# Mutating a minibinder against a fibronectin type-III domain

The surface this binder covers is a loop rich in valine, alanine and isoleucine, the threonine-bearing strand that follows it, and a little of another loop and strand. It belongs to a fibronectin type-III domain-containing protein from Flavobacteriaceae.

Target sequence: MKRWILCLSLLCFSCDDITEVEDISEETLVVLAPVNDAVVITNNLTFTWEGVEAAETYHLQIATPNFASAVQIVKDTTLNTTSFATTLNNNSYQWRVRAEKSGYHTTYTTQNFRVEE

Starting binder, 83 residues: GKRYYLEEVYIPPVDPNLPSENGWSVILNLREYSENGPSRPYEMFFDNVKKPSEERMKEIEELRASGELYTLEELREKFEKLL

This is the structural model for those sequences.
């Protein structure tokens, strides 16, 4: 009876599956536009960033005037692309984006910008 | 008025998996000319355009590389004609 109990103690082999998950948390997401402190002179924008190799999705948020003191979260969306087109009213904004994979994510890359069309 | 130079141009596909003919964006990263150090970035977006041809890409790069100074309206007019 006790000889079968030793087989159960080897369930730690399942931990190997966890070590096969790519941990992207140390990757850095690079933003192309809007850049920090930009004045956008059009009401249409295409938010654009460089892809992270192993990423499955990107989580993008836009706040006015910023996340710390947000009056509104204008956008909160998950994407499988590296760009996002929308229109915005004239205002001050902060936007941030991170790459995500299997419960891991980069830090947010965050930019302030203003729309003055 | 204020004068600007073209610092960078980005042309992202809107959907890299299923690009449409008019699903491109041309993004101008501009710099306000300032004699007194770094200036604030300005950005102009031309959405829903066709992907620029090789000839247009060369013209855009020549504009960027020239370092010429423009007003915002001059840049808008130039790119509306180019795109």
């Amino acid at each position: 009876m006790k000889r079968w109990i030793l087989c159960l103690s080897l369930l730690c082999f399942s931990c190997d599956d966890i070590t096969e998950v790519e941990d992207i948390s140390e990757e850095t997401l690079v933003v192309l536009a809007p850049v920090n402190d930009a004045v956008v002179i059009t009401n249409n924008l295409t938010f654009t960033w460089e892809g992270v190799e192993a990423a499955e999705t990107y989580h993008l948020q836009i706040a006015t005037p910023n996340f710390a003191s947000a009056v509104q979260i204008v956008k909160d969306t998950t994407l499988n692309t590296t760009s996002f087109a929308t229109t915005l009213n004239n205002n001050s904004y902060q936007w941030r984006v991170r790459a995500e994979k299997s419960g891991y994510h980069t830090t947010y890359t965050t930019q302030n910008f203003r729309v003055e069309e | 008025g204020k004068r600007y130079y073209l610092e960078e141009v980005y042309i992202p596909p809107v959907d890299p998996n299923l690009p449409s003919e008019n699903g491109w964006s041309v993004i101008l990263n501009l710099r306000e000319y300032s004699e007194n150090g770094p200036s604030r970035p300005y950005e102009m977006f031309f959405d829903n355009v066709k992907k620029p041809s090789e000839e247009r890409m060369k013209e855009i790069e020549e504009l960027r590389a020239s370092g010429e100074l423009y007003t915002l309206e001059e840049l808008r007019e130039k790119f509306e004609k180019l795109l």

The binder's third strand pairs with the target's loop through backbone hydrogen bonds, while its first and second strands and second helix add contacts nearby. Each mutant is made from the incumbent, the best design so far, and compared with it. All structures and mutation effects here are inferred from computational predictions, not measured.

## Y42→F, E43→K and M44→W

In the binder's third strand, Y42 rests on target V39 and I41, and M44 on target I41. E43 lies against target P34 and A38 and hydrogen bonds to the backbone of target V35, V39 and I41. Is predicted binding better after Y42→F, E43→K and M44→W, or not?

It's far worse, and the starting design stays. The mutant cannot be placed reliably on the target. A reversed charge or a bulky tryptophan might disrupt the strand pairing, but the mutations can't be judged separately.

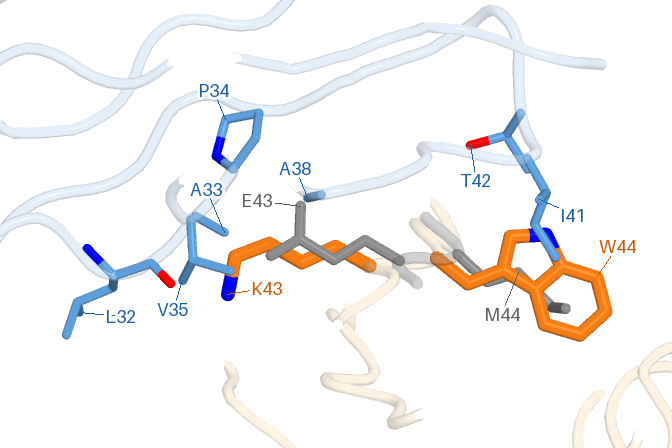
E43→K and M44→W overlaid on the starting pose near target P34, V35 and I41, with old side chains gray, new ones orange and target residues blue. Here and below, any dashes link polar atoms that lie close in one sampled model; the discussion ignores those that don't recur across predictions.

## Y42→L

Binder Y42 spans target V39 and I41. Does Y42→L improve predicted recognition of the target?

No, recognition worsens sharply. Leucine reaches only target I41 here, and binder F45 loses its backbone hydrogen bond to target N44. A branched side chain may cover this patch less well than a flat ring.

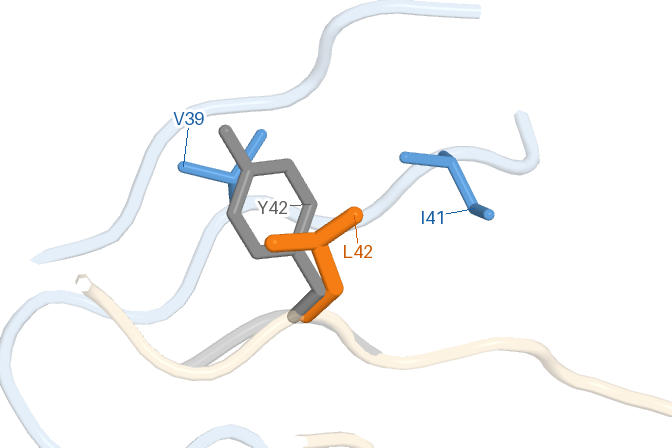
Y42→L beside target V39 and I41.

## Y42→H

Y42→H puts a smaller, more polar ring where tyrosine meets target V39 and I41. How well is this binder expected to bind?

Probably less well than before, so the starting design remains the incumbent. Histidine keeps target V39 but lets go of I41. These hydrophobic neighbors seem to prefer a larger, greasier ring.

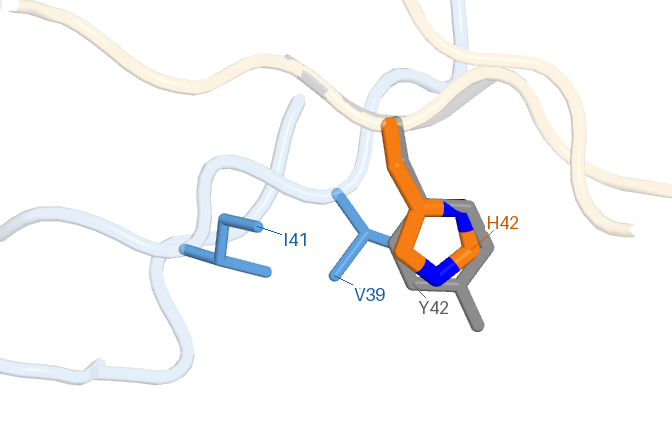
Y42→H beside target V39 and I41.

## P12→L

P12, in the binder's first strand, sits against target T48. Is modelled binding better after P12→L, or not?

Better, yes, and this mutant becomes the incumbent. Leucine touches the same threonine, so no new partner explains the gain. It may fit more snugly, or the strand may benefit from the backbone NH that proline lacks.

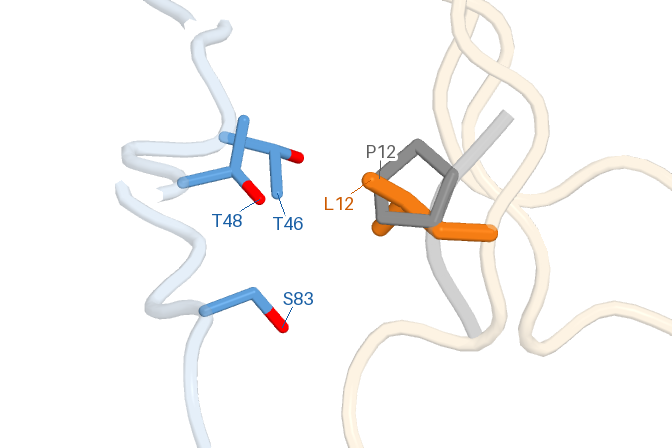
P12→L with target T46, T48 and S83.

## F45→H

F45, in the binder's third strand, lies against target A33, V40, N44, L45 and T46, and its backbone hydrogen bonds to target T42. Does F45→H improve predicted recognition?

Yes, recognition improves, and H45 carries forward. Histidine keeps the bond to target T42 and the packing on L45 and T46, gives up the rest, and adds a hydrogen bond to the target's backbone at T46.

Nearby, binder I27 gains target T46, binder E43 gains target V40, and binder D47 bonds to the backbone of target L45, though binder N29 loses its bond to target L32. A ring that can satisfy an exposed backbone group plausibly suits this strand edge better than a purely hydrophobic one.

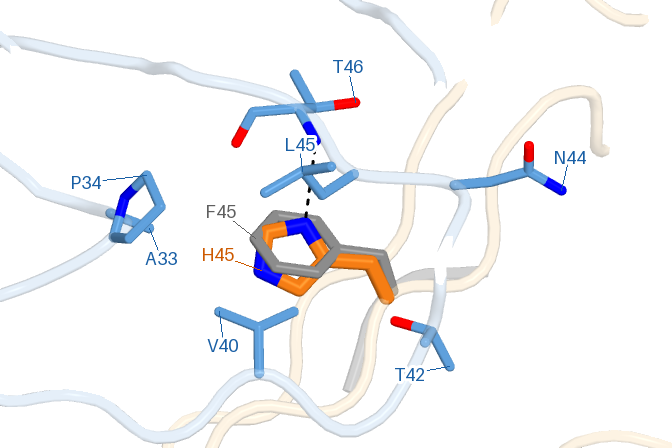
F45→H among target V40, T42, N44, L45 and T46.

## V14→I

V14, in a binder loop, touches target A85 and makes a backbone hydrogen bond to target S83. After V14→I, how well is the binder predicted to bind?

Probably about as well as before, and the incumbent stands. Isoleucine keeps target A85 but loses the S83 bond, while binder R40 and P41 lose contacts with target D37. The extra carbon brings no evident benefit.

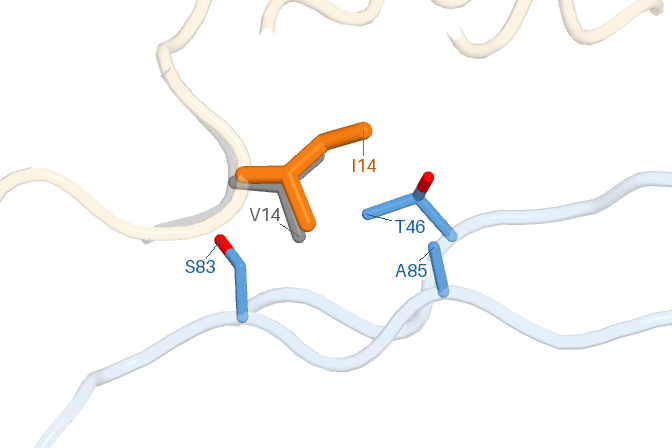
V14→I near target S83 and A85.

## Y10→H, S25→D and E43→Q

Binder Y10, in the first strand, rests on target L32, and binder S25, in the second, touches and hydrogen bonds to target T46. Binder E43 lies along the target loop, bonding to the backbone of V35. Is computed binding better after Y10→H, S25→D and E43→Q, or not?

It's much worse. The new residues keep their predecessors' contacts, except that glutamine drops the bond to target V35. Binder V14, R40 and D47 also lose contacts, with target A85, D37 and L45 respectively. Burying aspartate's charge against target T46 could be costly, but no mutant tests that alone.

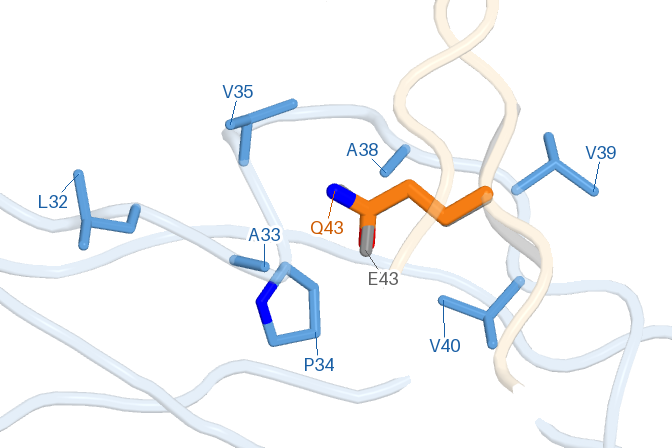
E43→Q beside target P34, V35, A38 and V40.

## V14→I, Y42→F and D47→N

Binder V14 meets target S83 and A85, and binder Y42 covers target V39 and I41. D47, in the binder's third strand, lies against target N44 and L45 and hydrogen bonds to target T46 and the L45 backbone. Do V14→I, Y42→F and D47→N improve predicted recognition?

Yes, it improves, and all three enter the incumbent. I14 and F42 keep the old contacts, while N47 trades the bond to target L45 for one to target N44. Binder P13 gains a backbone bond to target S83, and binder R40 leaves target D37 and V39.

Asparagine can both donate and accept hydrogen bonds, which may suit its polar neighbors, and phenylalanine preserves the flat ring. V14→I was neutral alone, pointing toward the other two mutations, but neither is isolated.

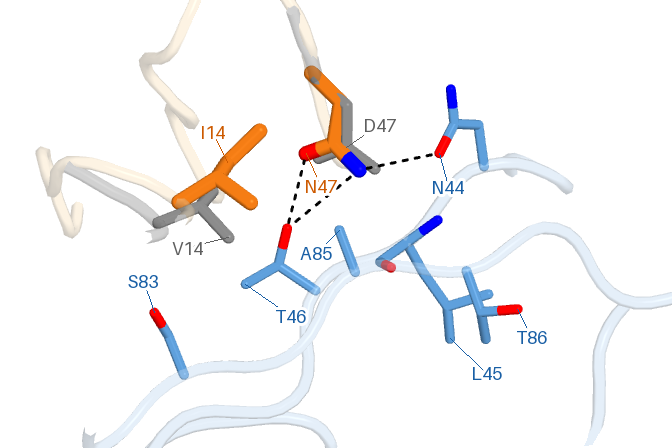
D47→N and V14→I with target N44, L45, T46, S83 and A85.

## E43→I

Binder E43 lies against target P34, A38 and V40, bonds to the V35 backbone, and pairs with target V39 and I41. After E43→I, how well is the binder expected to bind?

Probably about as well as before, so E43 stays. Isoleucine keeps the packing and pairing without the bond to target V35. Binder H45 and N47 gain hydrogen bonds, while binder I27 and N47 lose some packing. The glutamate's charge appears dispensable.

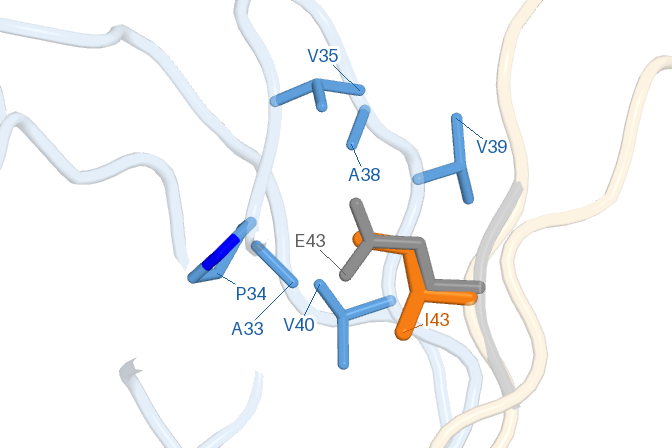
E43→I beside target P34, V35, A38 and V40.

## Y10→F

Binder Y10 leans on target L32. Is predicted binding better after Y10→F, or not?

Not better; essentially unchanged. Phenylalanine makes the same contact, suggesting that the hydroxyl contributes little.

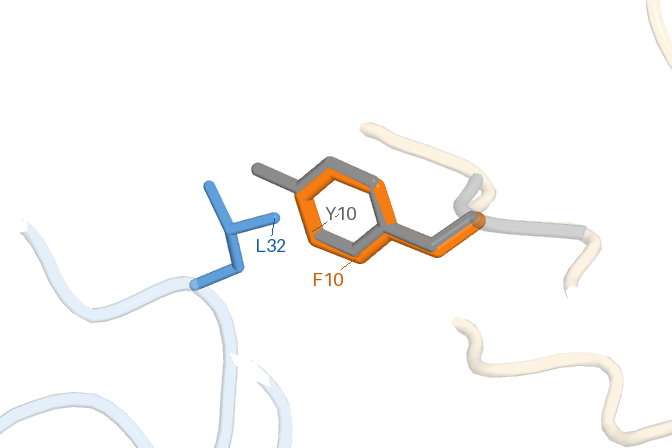
Y10→F against target L32.

## L12→V, P13→F and P41→N

Binder L12 touches target T48, and binder P13 makes a backbone bond to target S83. P41, in the binder's third strand, nestles against target V35, D37 and A38 and pairs with V39. Do L12→V, P13→F and P41→N improve modelled recognition?

No, recognition worsens. Valine still meets target T48, but phenylalanine only grazes S83, and asparagine loses target D37 and A38. Binder N17 and N47 also lose hydrogen bonds to target N80 and N44. Either proline may help shape the interface, though the blame can't be assigned.

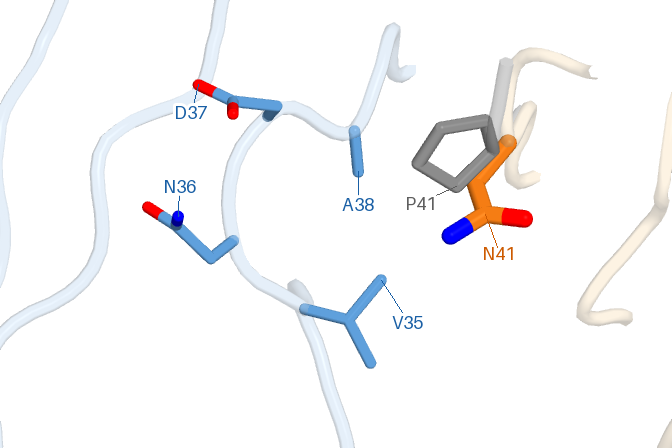
P41→N near target V35, N36, D37 and A38.

## R76→L

R76, in the binder's second helix, just brushes target I41 and T42. After R76→L, how well is the binder predicted to bind?

Probably about as well as before, and the incumbent holds. Leucine finds no lasting contact, though binder N47 gains a bond to the backbone of target N44. The position seems too peripheral to matter much.

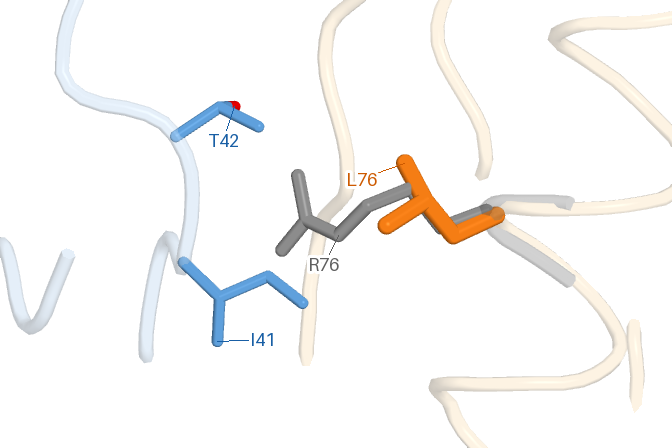
R76→L near target I41 and T42.

## Y10→L

Y10→L removes the binder's ring from target L32. Is computed binding better afterward, or not?

Not better; about the same. Leucine still covers target L32, although binder I27 slips off target T46. Together with Y10→F, this suggests that a sizable hydrophobic side chain is enough.

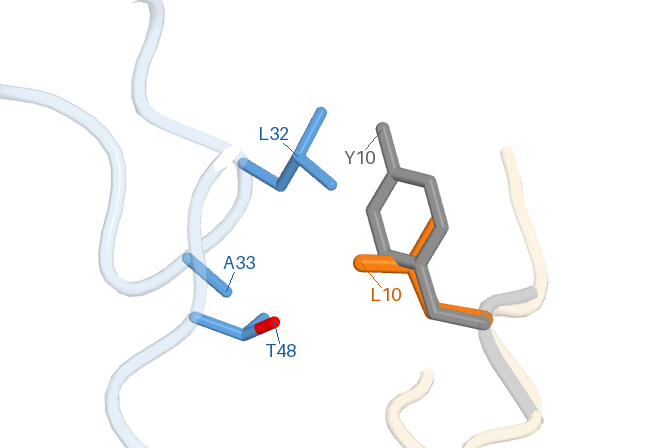
Y10→L with target L32, A33 and T48.

## L12→F, P41→S and L72→F

Binder L12 rests on target T48, binder P41 on target V35, D37 and A38, and L72, in the binder's second helix, on target I41. Do L12→F, P41→S and L72→F improve predicted recognition?

No, it worsens. F12 spreads to target T46 and S83, and F72 keeps target I41, but serine retains only the backbone pairing with target V39. Binder P13 and N17 lose hydrogen bonds, and binder S25 loses its packing on target T46. Both mutants that replace P41 shed loop contacts and fare worse, which implicates that change without isolating it.

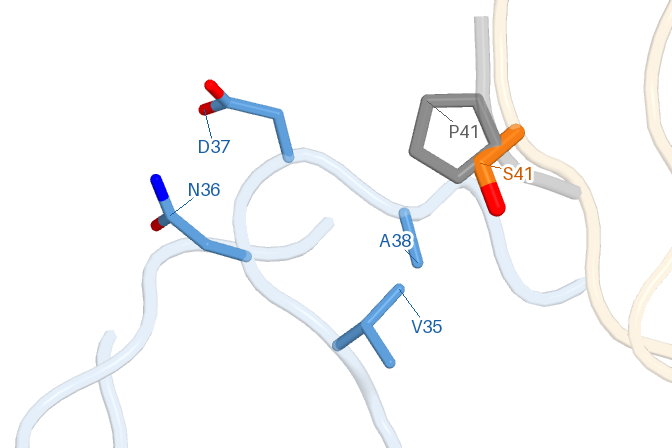
P41→S near target V35, N36, D37 and A38.

## F42→L, L72→Y and R76→V

Binder F42 covers target V39 and I41, binder L72 touches target I41, and binder R76 skims target I41 and T42. After F42→L, L72→Y and R76→V, how well is the binder expected to bind?

Probably less well than before. L42 and Y72 keep the old partners and V76 has no steady one, so the contacts don't explain the drop. Leucine at binder position 42 also hurt on its own earlier, making the lost ring a reasonable suspect.

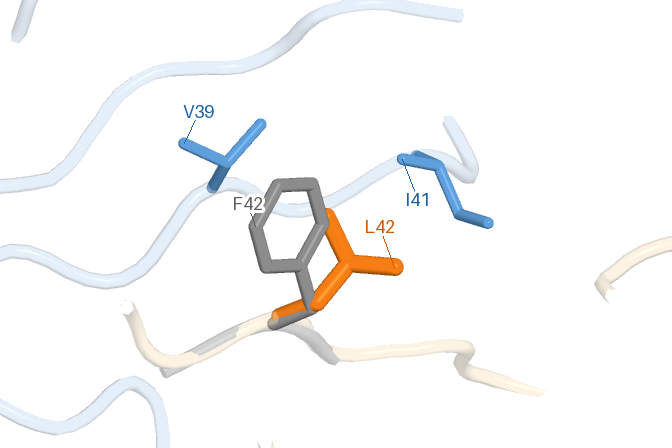
F42→L beside target V39 and I41.

## I27→Y

I27, in the binder's second strand, sits against target A33 and T46. Is predicted binding better after I27→Y, or not?

It's far worse. Tyrosine keeps target A33 but shifts from T46 to T48. Binder Y10 loses target L32, while binder R40 regains target V39. The long ring probably doesn't fit here and disturbs its neighbors.

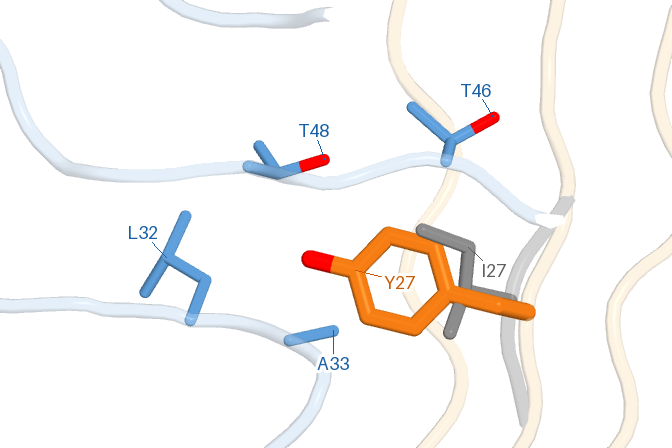
I27→Y among target L32, A33, T46 and T48.

## What this target wants

The best design carries P12→L, V14→I, Y42→F, F45→H and D47→N. It is predicted to bind far better than the start, with a confidently modelled interface.

Final binder: GKRYYLEEVYILPIDPNLPSENGWSVILNLREYSENGPSRPFEMHFNNVKKPSEERMKEIEELRASGELYTLEELREKFEKLL

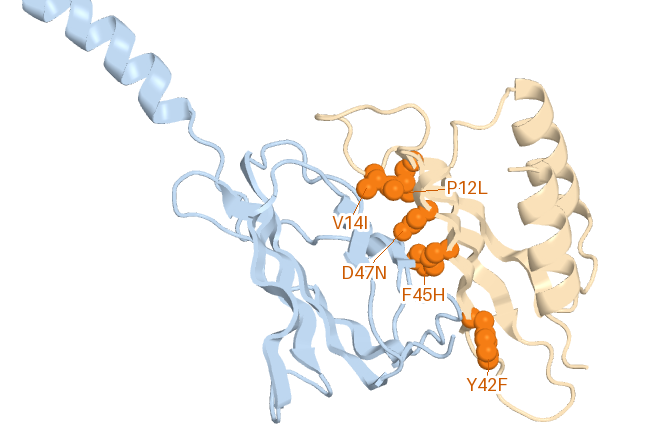
The final complex, with the target pale blue, the binder pale orange and side chains that differ from the start as orange spheres.

The predictions favor a third strand that pairs with the target's backbone at V39 and I41. Along it, the best design has proline at binder position 41 against the loop and a six-membered aromatic ring at 42 over target V39 and I41. Histidine at 45 and, less certainly, asparagine at 47 supply hydrogen bonds to target N44 and T46.

On the binder's other strands, the predictions favor leucine over proline at 12, against target T48, and isoleucine over tyrosine at 27. Binder position 10 accepts tyrosine, phenylalanine or leucine, 14 and 43 tolerate isoleucine, and 76 seems to matter little.

The clearest things to avoid are leucine or histidine at binder position 42 and tyrosine at 27. Replacing binder P41, putting aspartate at 25, or combining lysine at 43 with tryptophan at 44 also looks risky, though these appear only alongside other mutations.